# Reshaping a nanobody surface against a HigA-family antidote protein

The target is a bacterial addiction module antidote protein of the HigA family, the antitoxin half of a toxin–antitoxin pair. Every structure and ranking below is computed; no binding has been measured.

Target sequence: MDKELADIHPGEILFEDFLKPMNLSAYKLAKDTKIDPKRISDIVHGRRAISVDTALRFSQYFGNSAEFWLNIQNHFDLEQKKKELKKELKEIRRFIPIEKAS

The binder is a nanobody, a single antibody domain, numbered sequentially along its chain.

Starting nanobody sequence: QVKLQESGGGLVQPGESLTLSCAVSVRLLIPDTMGWYRQAPGKQREMVASITDGGSTNYLDSVKGRFTVSRDNTKNTVKLQMNSLKPEDTAIYYCNARIELFGTVLDYWGQGTQVTVSS

Backbone model:
Amino acid sequence: MDKELADIHPGEILFEDFLKPMNLSAYKLAKDTKIDPKRISDIVHGRRAISVDTALRFSQYFGNSAEFWLNIQNHFDLEQKKKELKKELKEIRRFIPIEKAS
Amino acid sequence: QVKLQESGGGLVQPGESLTLSCAVSVRLLIPDTMGWYRQAPGKQREMVASITDGGSTNYLDSVKGRFTVSRDNTKNTVKLQMNSLKPEDTAIYYCNARIELFGTVLDYWGQGTQVTVSS
């Protein structure tokens, strides 16, 4: 499940599983949440991340947690960045403490 | 906002059967668990039956052997076959779909459908 979502931008989840089933336009979402319509369009089309401010506004509007939106965004960003930084991360040596703390 | 729609409730005689159905309007966020809850007047809402996306079921003890929950993951529908109905089964039945993702929970609830078993 989590791996299947790795390449799906949160804006696609917003559109397909919230806006589309609710017959809710991006313009009405923007108006009702008082977010600039260009920001909503950019989110839906995968050009803009869901910020904390936006997640809080979506949470109030849809009734889910802000953490839902932020965790989806964080997962997407993490998986994209892992691919981008794969070589660089292999060059960072693991810190080895005197005693292993957990 | 229409995420879940129940159908199939009604008035029946003791010993008769009903089938409740519910569909969730999602494409990407497939529910981890779908199920049925009920609430009789003056009582708390209680879980009646649940089913995971892998097919594992759980039932309220008083309905085991009489009720069967099933799920079609292609259509994101859940059904509750209710056999040998008793007056004690009279309640509003609610569909639930639960999505657990990255440590958060998104619950969808239906509006409820009345099931009345005449005494």

The modelled site is mostly helical and mixes two characters. Oily target residues (Leu5, Ile8, Ile13, Phe18, Phe68, Ile72) form greasy patches, while Glu12, Glu16 and Asp17 add negative charge. In the starting design, CDR1 lies along the acidic side: Arg27 forms salt bridges with target Glu12 and Glu16, and Leu28 and Leu29 pack nearby. CDR3 covers the other side with Leu101, Phe102, Thr104 and Leu106. Each variant below is built on the running best and compared with it.

## Leu28Gly + Thr104Val

Leu28, in CDR1, packs on target Ile8, Glu12, Ile13, Glu16 and Asp17, and its backbone hydrogen-bonds to Asp17. Thr104, in CDR3, packs on target Glu67 and Phe68. One change removes a side chain; the other swaps a polar one for an oily one of similar size.

The variant ranks lower than the running best, which stays as it is. The model gives no dependable placement for either new residue. Glycine has no side chain to cover the target's Ile8 and Ile13, a likely part of the loss, though the two changes cannot be separated.

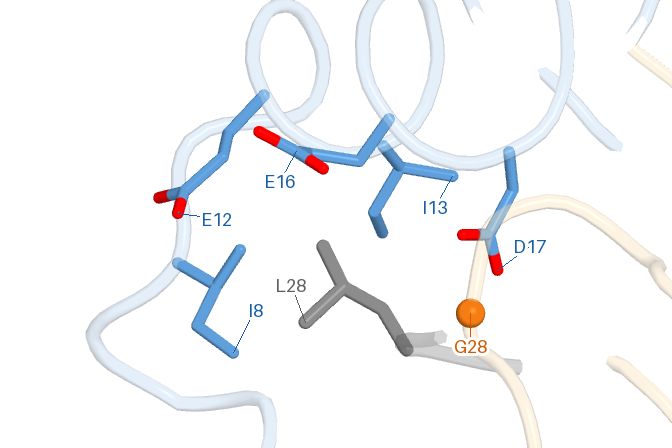
Leu28Gly, laid onto the earlier design's pose, near target Ile8, Glu12, Ile13, Glu16 and Asp17; the old side chain is gray, the new one orange and the target's residues blue. Dashes in these pictures mark polar contacts in a single prediction; the text counts only contacts that most of the models share.

## Arg27Phe + Leu29Lys

Both positions are in CDR1. Arg27 pairs its positive charge with target Glu12 and Glu16, and Leu29 packs on Ile13, Asp17 and Phe68. The backbone of each also hydrogen-bonds to Asp17. The variant puts an aromatic ring at the first position and a positive charge at the second.

This pair underperforms in silico, and the running best is kept. The new contacts cannot be read with confidence. A plausible reason is that phenylalanine cannot form the salt bridges, while lysine brings charge to a spot lined partly by oily residues.

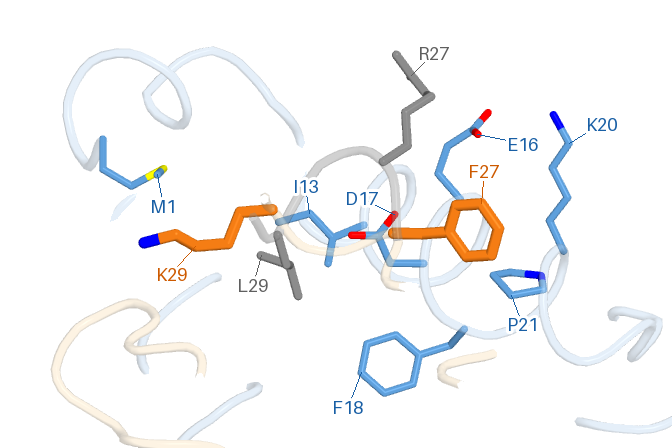
Arg27Phe and Leu29Lys, laid onto the earlier design's pose, near target Ile13, Glu16, Asp17, Phe18 and Lys20.

## Thr33Ser + Thr104Ser

Thr33, in CDR1, has no steady contact with the target. Thr104 packs on target Glu67 and Phe68. Each change trims a methyl group and keeps the hydroxyl.

By the model, the variant is less likely to bind, so the running best does not move. Ser33 still makes no steady contact. Ser104 keeps Phe68 and gains a hydrogen bond to target Asn71, but no longer packs on Glu67. The lost methyl may cost more than the new bond returns.

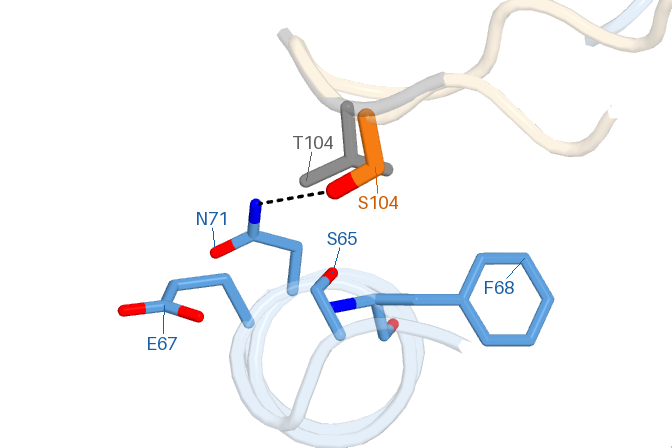
Thr104Ser near target Ser65, Glu67, Phe68 and Asn71.

## Leu101Asp + Phe102Leu

These neighbors sit in CDR3. Leu101 packs on target Leu5, Phe68 and Ile72. Phe102 packs on Asp2, Asn71, Ile72 and His75, with a backbone hydrogen bond to Asn71. The variant places a negative charge at 101 and a smaller, non-aromatic side chain at 102.

The result is a lower rank, and the running best carries on unchanged. Neither new residue has a trustworthy position. Aspartate is a poor chemical match for the oily trio that Leu101 covers, which probably contributes.

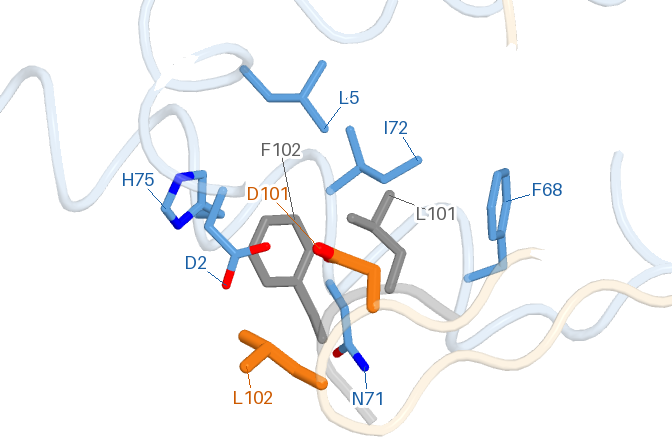
Leu101Asp and Phe102Leu, laid onto the earlier design's pose, near target Leu5, Phe68, Asn71, Ile72 and His75.

## Phe102Tyr + Leu106Val

Phe102 again meets target Asp2, Asn71, Ile72 and His75. Leu106, later in CDR3, packs on Asn64 and Phe68. The variant adds a hydroxyl to the ring at 102 and shortens the side chain at 106.

The model sees next to no difference, and the running best is retained. Tyr102 keeps its backbone bond to Asn71 and its packing there and on Ile72 and His75, but loses Asp2. Val106 holds both of Leu106's contacts, and Leu29 gains target Leu5. Keeping an aromatic ring at 102 likely preserves most of the surface.

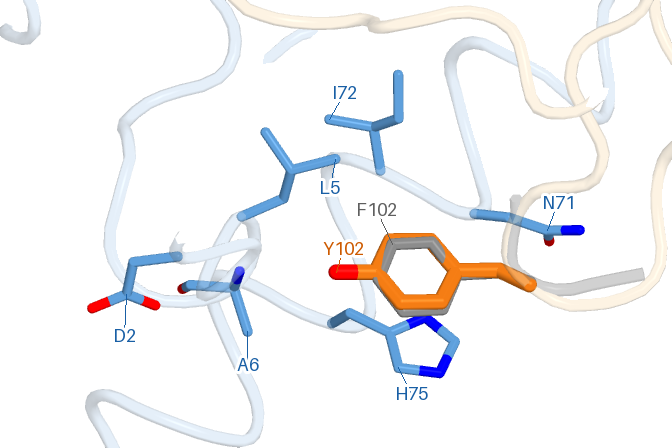
Phe102Tyr near target Asp2, Leu5, Asn71, Ile72 and His75.

## Leu101Pro + Tyr108Val

Leu101 packs on target Leu5, Phe68 and Ile72. Tyr108, near the end of CDR3, only grazes Phe18. The variant introduces a rigid proline at 101 and a smaller side chain at 108.

This variant ranks higher and becomes the running best. Pro101 keeps Phe68 and Ile72 but gives up Leu5, which Leu29 now covers. Phe102 gains a backbone hydrogen bond to target Asp2 and packing on Ala6. Val108 has no steady contact. Proline's rigidity may favor a useful loop shape, although the share owed to each change is unknown.

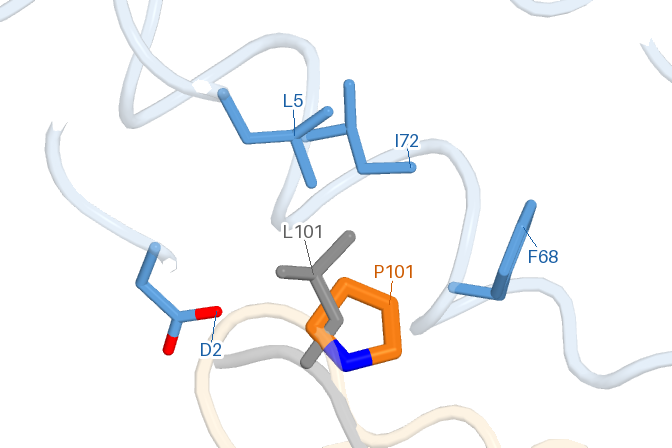
Leu101Pro near target Asp2, Leu5, Phe68 and Ile72.

## Thr104Pro + Leu106Ile

In the new running best, Thr104 packs on target Glu67, Phe68 and Asn71, and Leu106 packs on Phe68. The variant brings a second proline into CDR3 and reshapes the oily side chain at 106.

The drop in rank is large, and the running best stands. Pro104 touches the same three residues as before, and Ile106 even adds Asn64. However, Phe102 loses both its backbone bond to target Asp2 and its packing there. Another rigid residue may disturb the loop, but the contacts do not fully explain so large a fall.

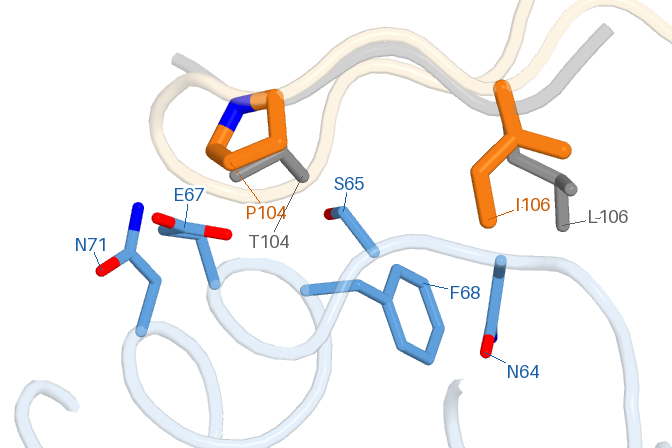
Thr104Pro and Leu106Ile near target Asn64, Glu67, Phe68 and Asn71.

## Leu29Pro + Phe102Ile

Leu29 now packs on target Leu5, Ile13, Asp17, Phe18 and Phe68, with a backbone hydrogen bond to Asp17. Phe102 packs on Asp2, Leu5, Ala6, Asn71, Ile72 and His75, and its backbone bonds to Asp2 and Asn71. The variant replaces one with proline and the other with a branched, non-aromatic residue.

Predicted binding weakens greatly, and the running best remains. The model is unsure where either residue goes. Proline has no backbone N–H to donate, and isoleucine lacks the flat ring, so both changes could hurt.

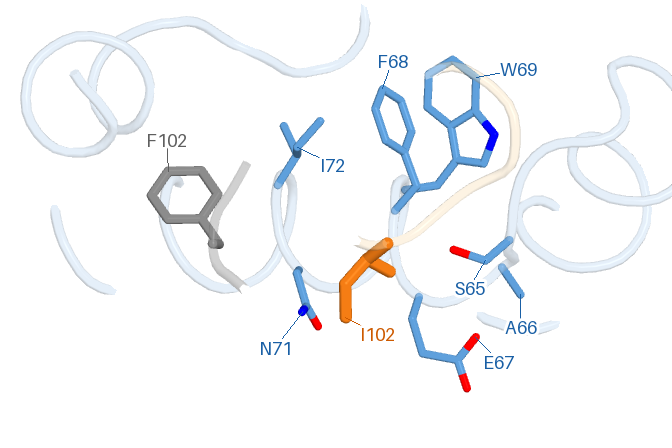
Phe102Ile, laid onto the earlier design's pose, near target Glu67, Phe68, Asn71 and Ile72.

## Leu29Trp + Phe102Leu

The same two positions change again, with the same contacts at stake. This time 29 receives a much larger aromatic side chain, and 102 a smaller oily one.

The variant ranks far lower, leaving the running best in place. No reliable contacts emerge at either site. Tryptophan may be too bulky for the space Leu29 fills, while leucine gives up the ring at 102; the pairing hides which matters more.

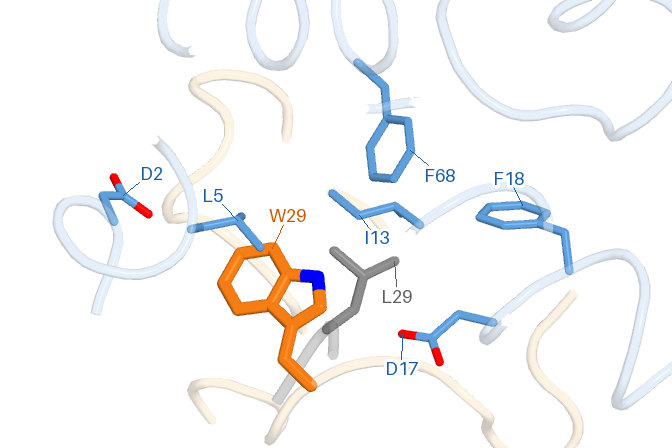
Leu29Trp, laid onto the earlier design's pose, near target Leu5, Ile13, Asp17, Phe18 and Phe68.

## Leu28Tyr + Leu106Phe

Leu28 packs on target Ile8, Glu12, Ile13 and Glu16, with its backbone bonded to Asp17. Leu106 packs on Phe68. Both changes put an aromatic ring where leucine was, and tyrosine also brings a hydroxyl.

The variant outperforms the running best in silico and replaces it. Tyr28 keeps the earlier contacts, adds packing on Asp17 and forms a hydrogen bond to target Glu12. Phe106 reaches Phe18 and Asn64 as well as Phe68. Tyrosine suits a surface that is part oily, part acidic, and phenylalanine offers more area to the target's aromatic residues. Either or both may drive the gain.

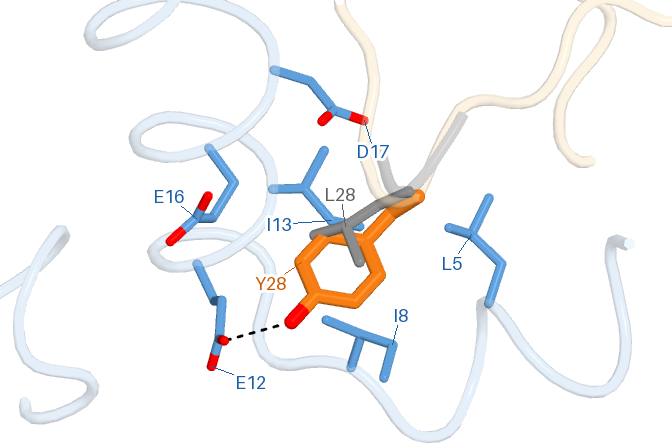
Leu28Tyr near target Ile8, Glu12, Ile13, Glu16 and Asp17.

## Val26Asp + Leu29Glu

Val26, at the start of CDR1, packs on target Asp17. Leu29 covers Leu5, Ile13, Asp17, Phe18 and Phe68. Both changes introduce a negative charge.

By the model, this variant is far less likely to bind, and the running best holds. Its new contacts are unresolved. Negative side chains near the target's Asp17 should repel it, and glutamate also suits the oily neighbors poorly.

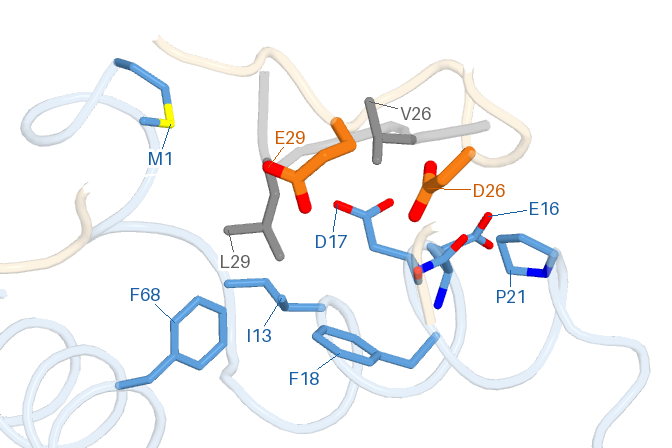
Val26Asp and Leu29Glu, laid onto the earlier design's pose, near target Ile13, Asp17, Phe18 and Phe68.

## Pro101Ile + Phe102Tyr

Pro101 packs on target Phe68 and Ile72. Phe102 has its broad packing and its backbone bonds to Asp2 and Asn71. The variant returns a flexible oily residue to 101 and adds a hydroxyl at 102.

The ranking hardly shifts, so the running best is not replaced. Ile101 trades Ile72 for Leu5. Tyr102 hydrogen-bonds through its side chain to the backbone of target Asp2 and Ala6, and keeps its backbone bond to Asn71. Meanwhile Leu29 loses Leu5 and Thr104 loses Asn71. Gains and losses appear to balance.

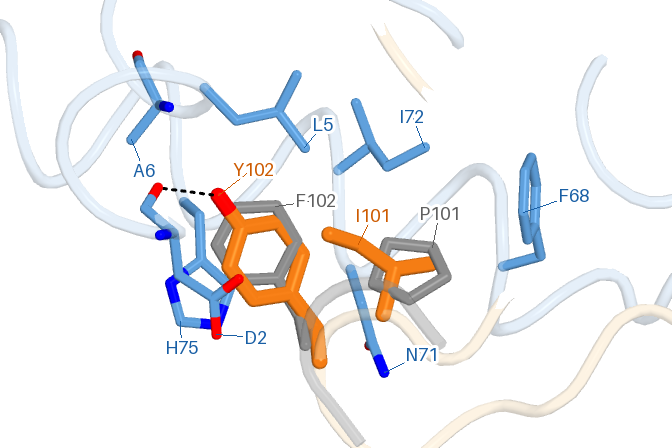
Pro101Ile and Phe102Tyr near target Asp2, Leu5, Phe68, Asn71, Ile72 and His75.

## Val26Leu + Phe102Gln

Val26 packs on target Asp17, and Phe102 fills its pocket of Asp2, Leu5, Ala6, Asn71, Ile72 and His75. One change lengthens an oily side chain; the other swaps the ring for a polar amide.

A steep fall in rank follows, and the running best stays. Leu26 still packs on Asp17. Gln102 hydrogen-bonds to target His75 but packs only on Asn71 and His75, and both backbone bonds disappear. One polar bond probably does not repay the lost aromatic packing.

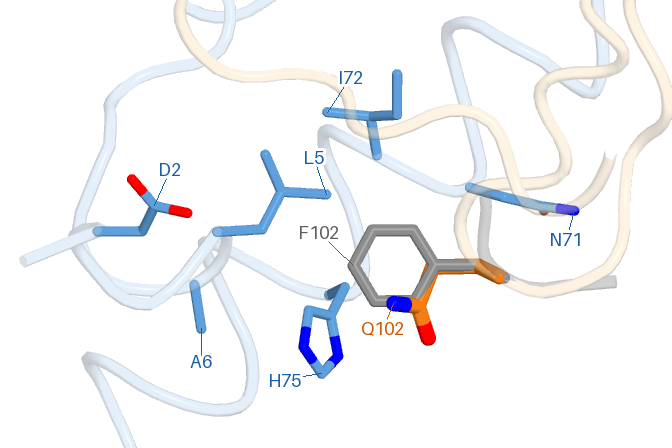
Phe102Gln near target Asp2, Leu5, Ala6, Asn71, Ile72 and His75.

## Phe102Asn + Thr104Ile

Phe102 carries the same broad contacts, and Thr104 packs on target Glu67, Phe68 and Asn71. The variant puts a small polar side chain at 102 and a larger oily one at 104.

This pair is predicted to weaken binding greatly, and the running best continues. The model cannot place either residue firmly. Asparagine is too small and polar to replace the ring's oily surface, a likely part of the problem.

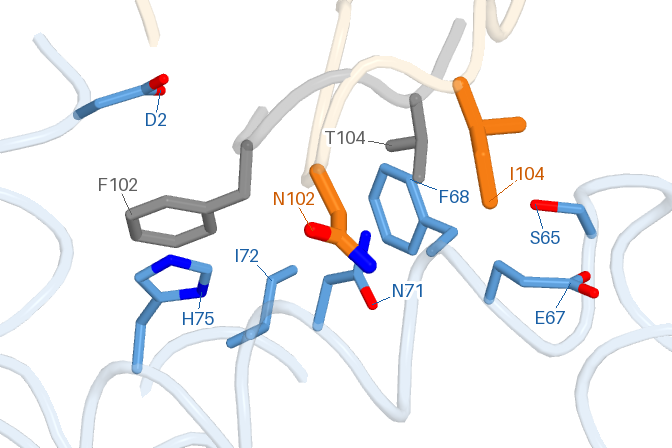
Phe102Asn and Thr104Ile, laid onto the earlier design's pose, near target Asp2, Glu67, Phe68, Asn71, Ile72 and His75.

## Asp32Glu + Pro101Arg

Asp32, in CDR1, just brushes target Met1. Pro101 packs on Phe68 and Ile72. The first change lengthens an acidic side chain; the second brings in a long, positively charged one.

The variant ranks far below the running best, which is kept. Neither side chain's new contacts are clear. Arginine's charge fits poorly against Phe68 and Ile72, which may account for some of the loss.

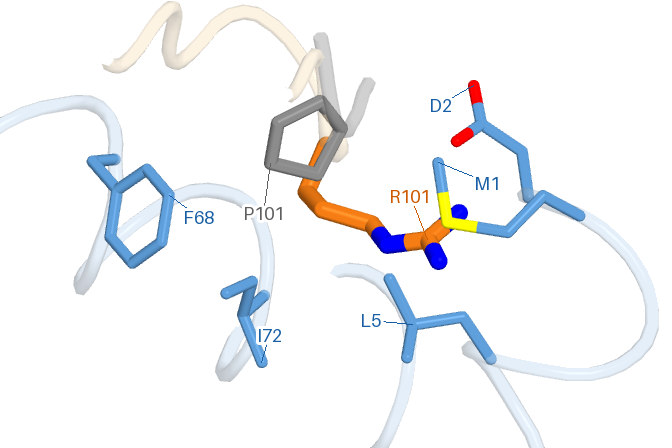
Pro101Arg, laid onto the earlier design's pose, near target Met1, Asp2, Leu5, Phe68 and Ile72.

## Val26Ala + Phe106Val

Val26 packs on target Asp17, and Phe106 on Phe18, Asn64 and Phe68. Both changes shrink an oily side chain.

The variant ranks lower, and the running best is unchanged. Ala26 scarcely reaches Asp17, and Val106 keeps only Phe68. Nearby, Ser25 loses Pro21 and Pro101 loses Ile72. Less oily surface at both positions is a reasonable explanation.

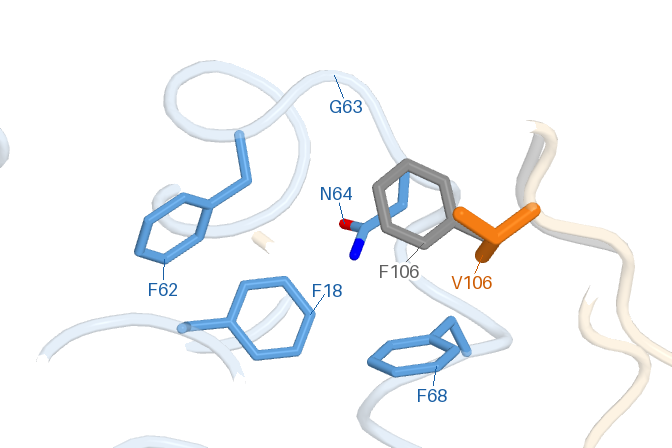
Phe106Val near target Phe18, Phe62, Asn64 and Phe68.

## Tyr28Val + Gly103His

Tyr28 packs on target Ile8, Glu12, Ile13, Glu16 and Asp17, with a hydrogen bond to Glu12 and a backbone bond to Asp17. Gly103, in CDR3, barely meets Asp2. The variant removes the ring and hydroxyl at 28 and adds a ring at 103.

It underperforms by a wide margin, so the running best persists. Val28 keeps Ile8, Ile13, Glu16 and the backbone bond, but loses all contact with Glu12. His103 gains nothing of note. Arg27 also ends up near target Lys20, where like charges repel. Losing tyrosine's mixed character is a likely factor.

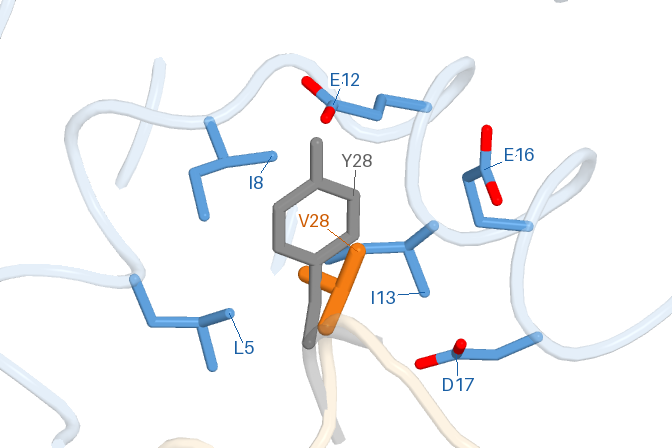
Tyr28Val near target Ile8, Glu12, Ile13, Glu16 and Asp17.

## Leu29Asn + Pro101Leu

Leu29 keeps its packing on target Leu5, Ile13, Asp17, Phe18 and Phe68, and Pro101 its packing on Phe68 and Ile72. The variant makes 29 polar and restores the starting leucine at 101.

Its predicted binding is much weaker, and the running best survives. The new contacts stay undefined. Asparagine's polarity is a poor match for the oily residues around 29, though the change at 101 may also matter.

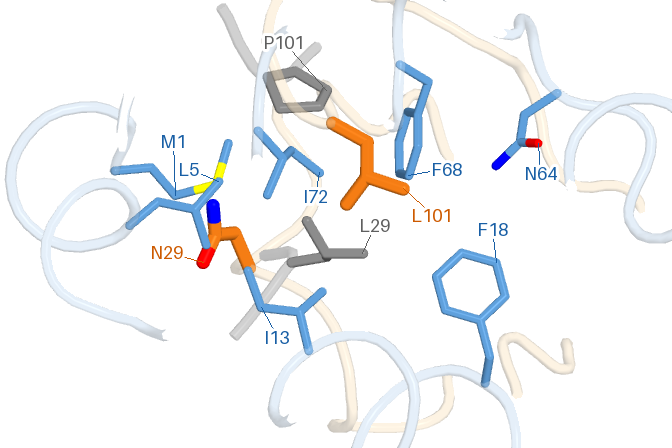
Leu29Asn and Pro101Leu, laid onto the earlier design's pose, near target Leu5, Ile13, Phe18, Phe68 and Ile72.

## Leu29Phe + Asp32Gly

Leu29 has the same contacts as before, and Asp32 touches Met1 only lightly. One change puts a ring at 29; the other removes a charged side chain.

The model ranks this variant far lower, and the running best again stays. Neither residue is placed with confidence. The ring may fit poorly where leucine sits, but the contacts cannot confirm it.

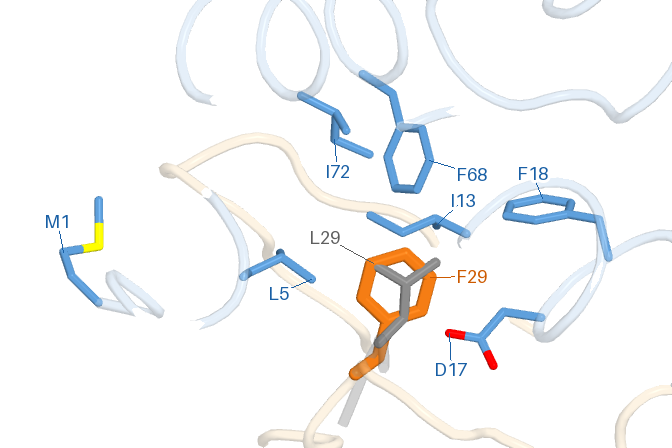
Leu29Phe near target Leu5, Ile13, Asp17, Phe18 and Phe68.

## The final design

The overall best is the variant that introduced Leu28Tyr + Leu106Phe on top of Leu101Pro + Tyr108Val. It ranks far higher than the starting design, with a confidently modelled interface.

Final nanobody sequence: QVKLQESGGGLVQPGESLTLSCAVSVRYLIPDTMGWYRQAPGKQREMVASITDGGSTNYLDSVKGRFTVSRDNTKNTVKLQMNSLKPEDTAIYYCNARIEPFGTVFDVWGQGTQVTVSS

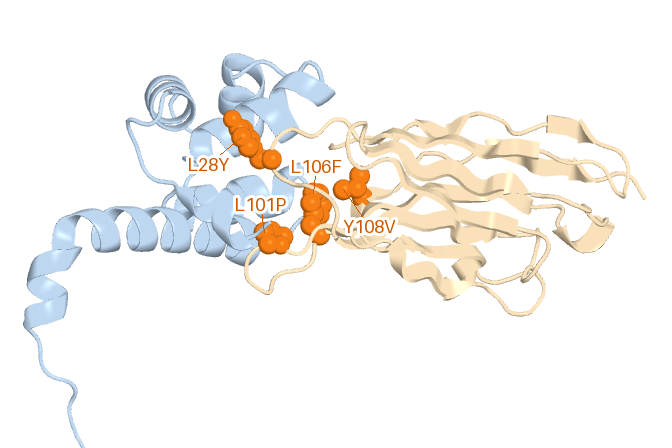
The whole final complex, with the target pale blue, the binder pale orange and the side chains that differ from the start as orange spheres.

## What this target wants from a binder

The predictions favor a binder that covers the target's oily patches while respecting its acidic edge. Nearly every lesson rests on paired changes, so each is a tendency rather than proof.

At 29, they favor leucine: lysine, glutamate, asparagine, proline, tryptophan and phenylalanine all appear in lower-ranked variants. At 102, an aromatic ring looks important. Tyrosine roughly holds rank in both its trials, while every variant with leucine, isoleucine, glutamine or asparagine falls.

At 28, tyrosine is favored, joining oily contact to a hydrogen bond with target Glu12; variants with glycine or valine rank lower. Arg27 offers positive charge to Glu16 and is best kept, though its one replacement came with a change at 29. Val26 also looks worth keeping, and a negative charge there faces the target's Asp17.

In CDR3, proline at 101 belongs to the best design, and isoleucine is nearly neutral alongside Phe102Tyr. Charged residues there are best avoided. Threonine at 104 outlasts valine, serine, proline and isoleucine, always with a partner change. At 106, a broad oily side chain is favored: phenylalanine sits in the best design, and valine, neutral in the starting context, accompanies a loss once phenylalanine is in place.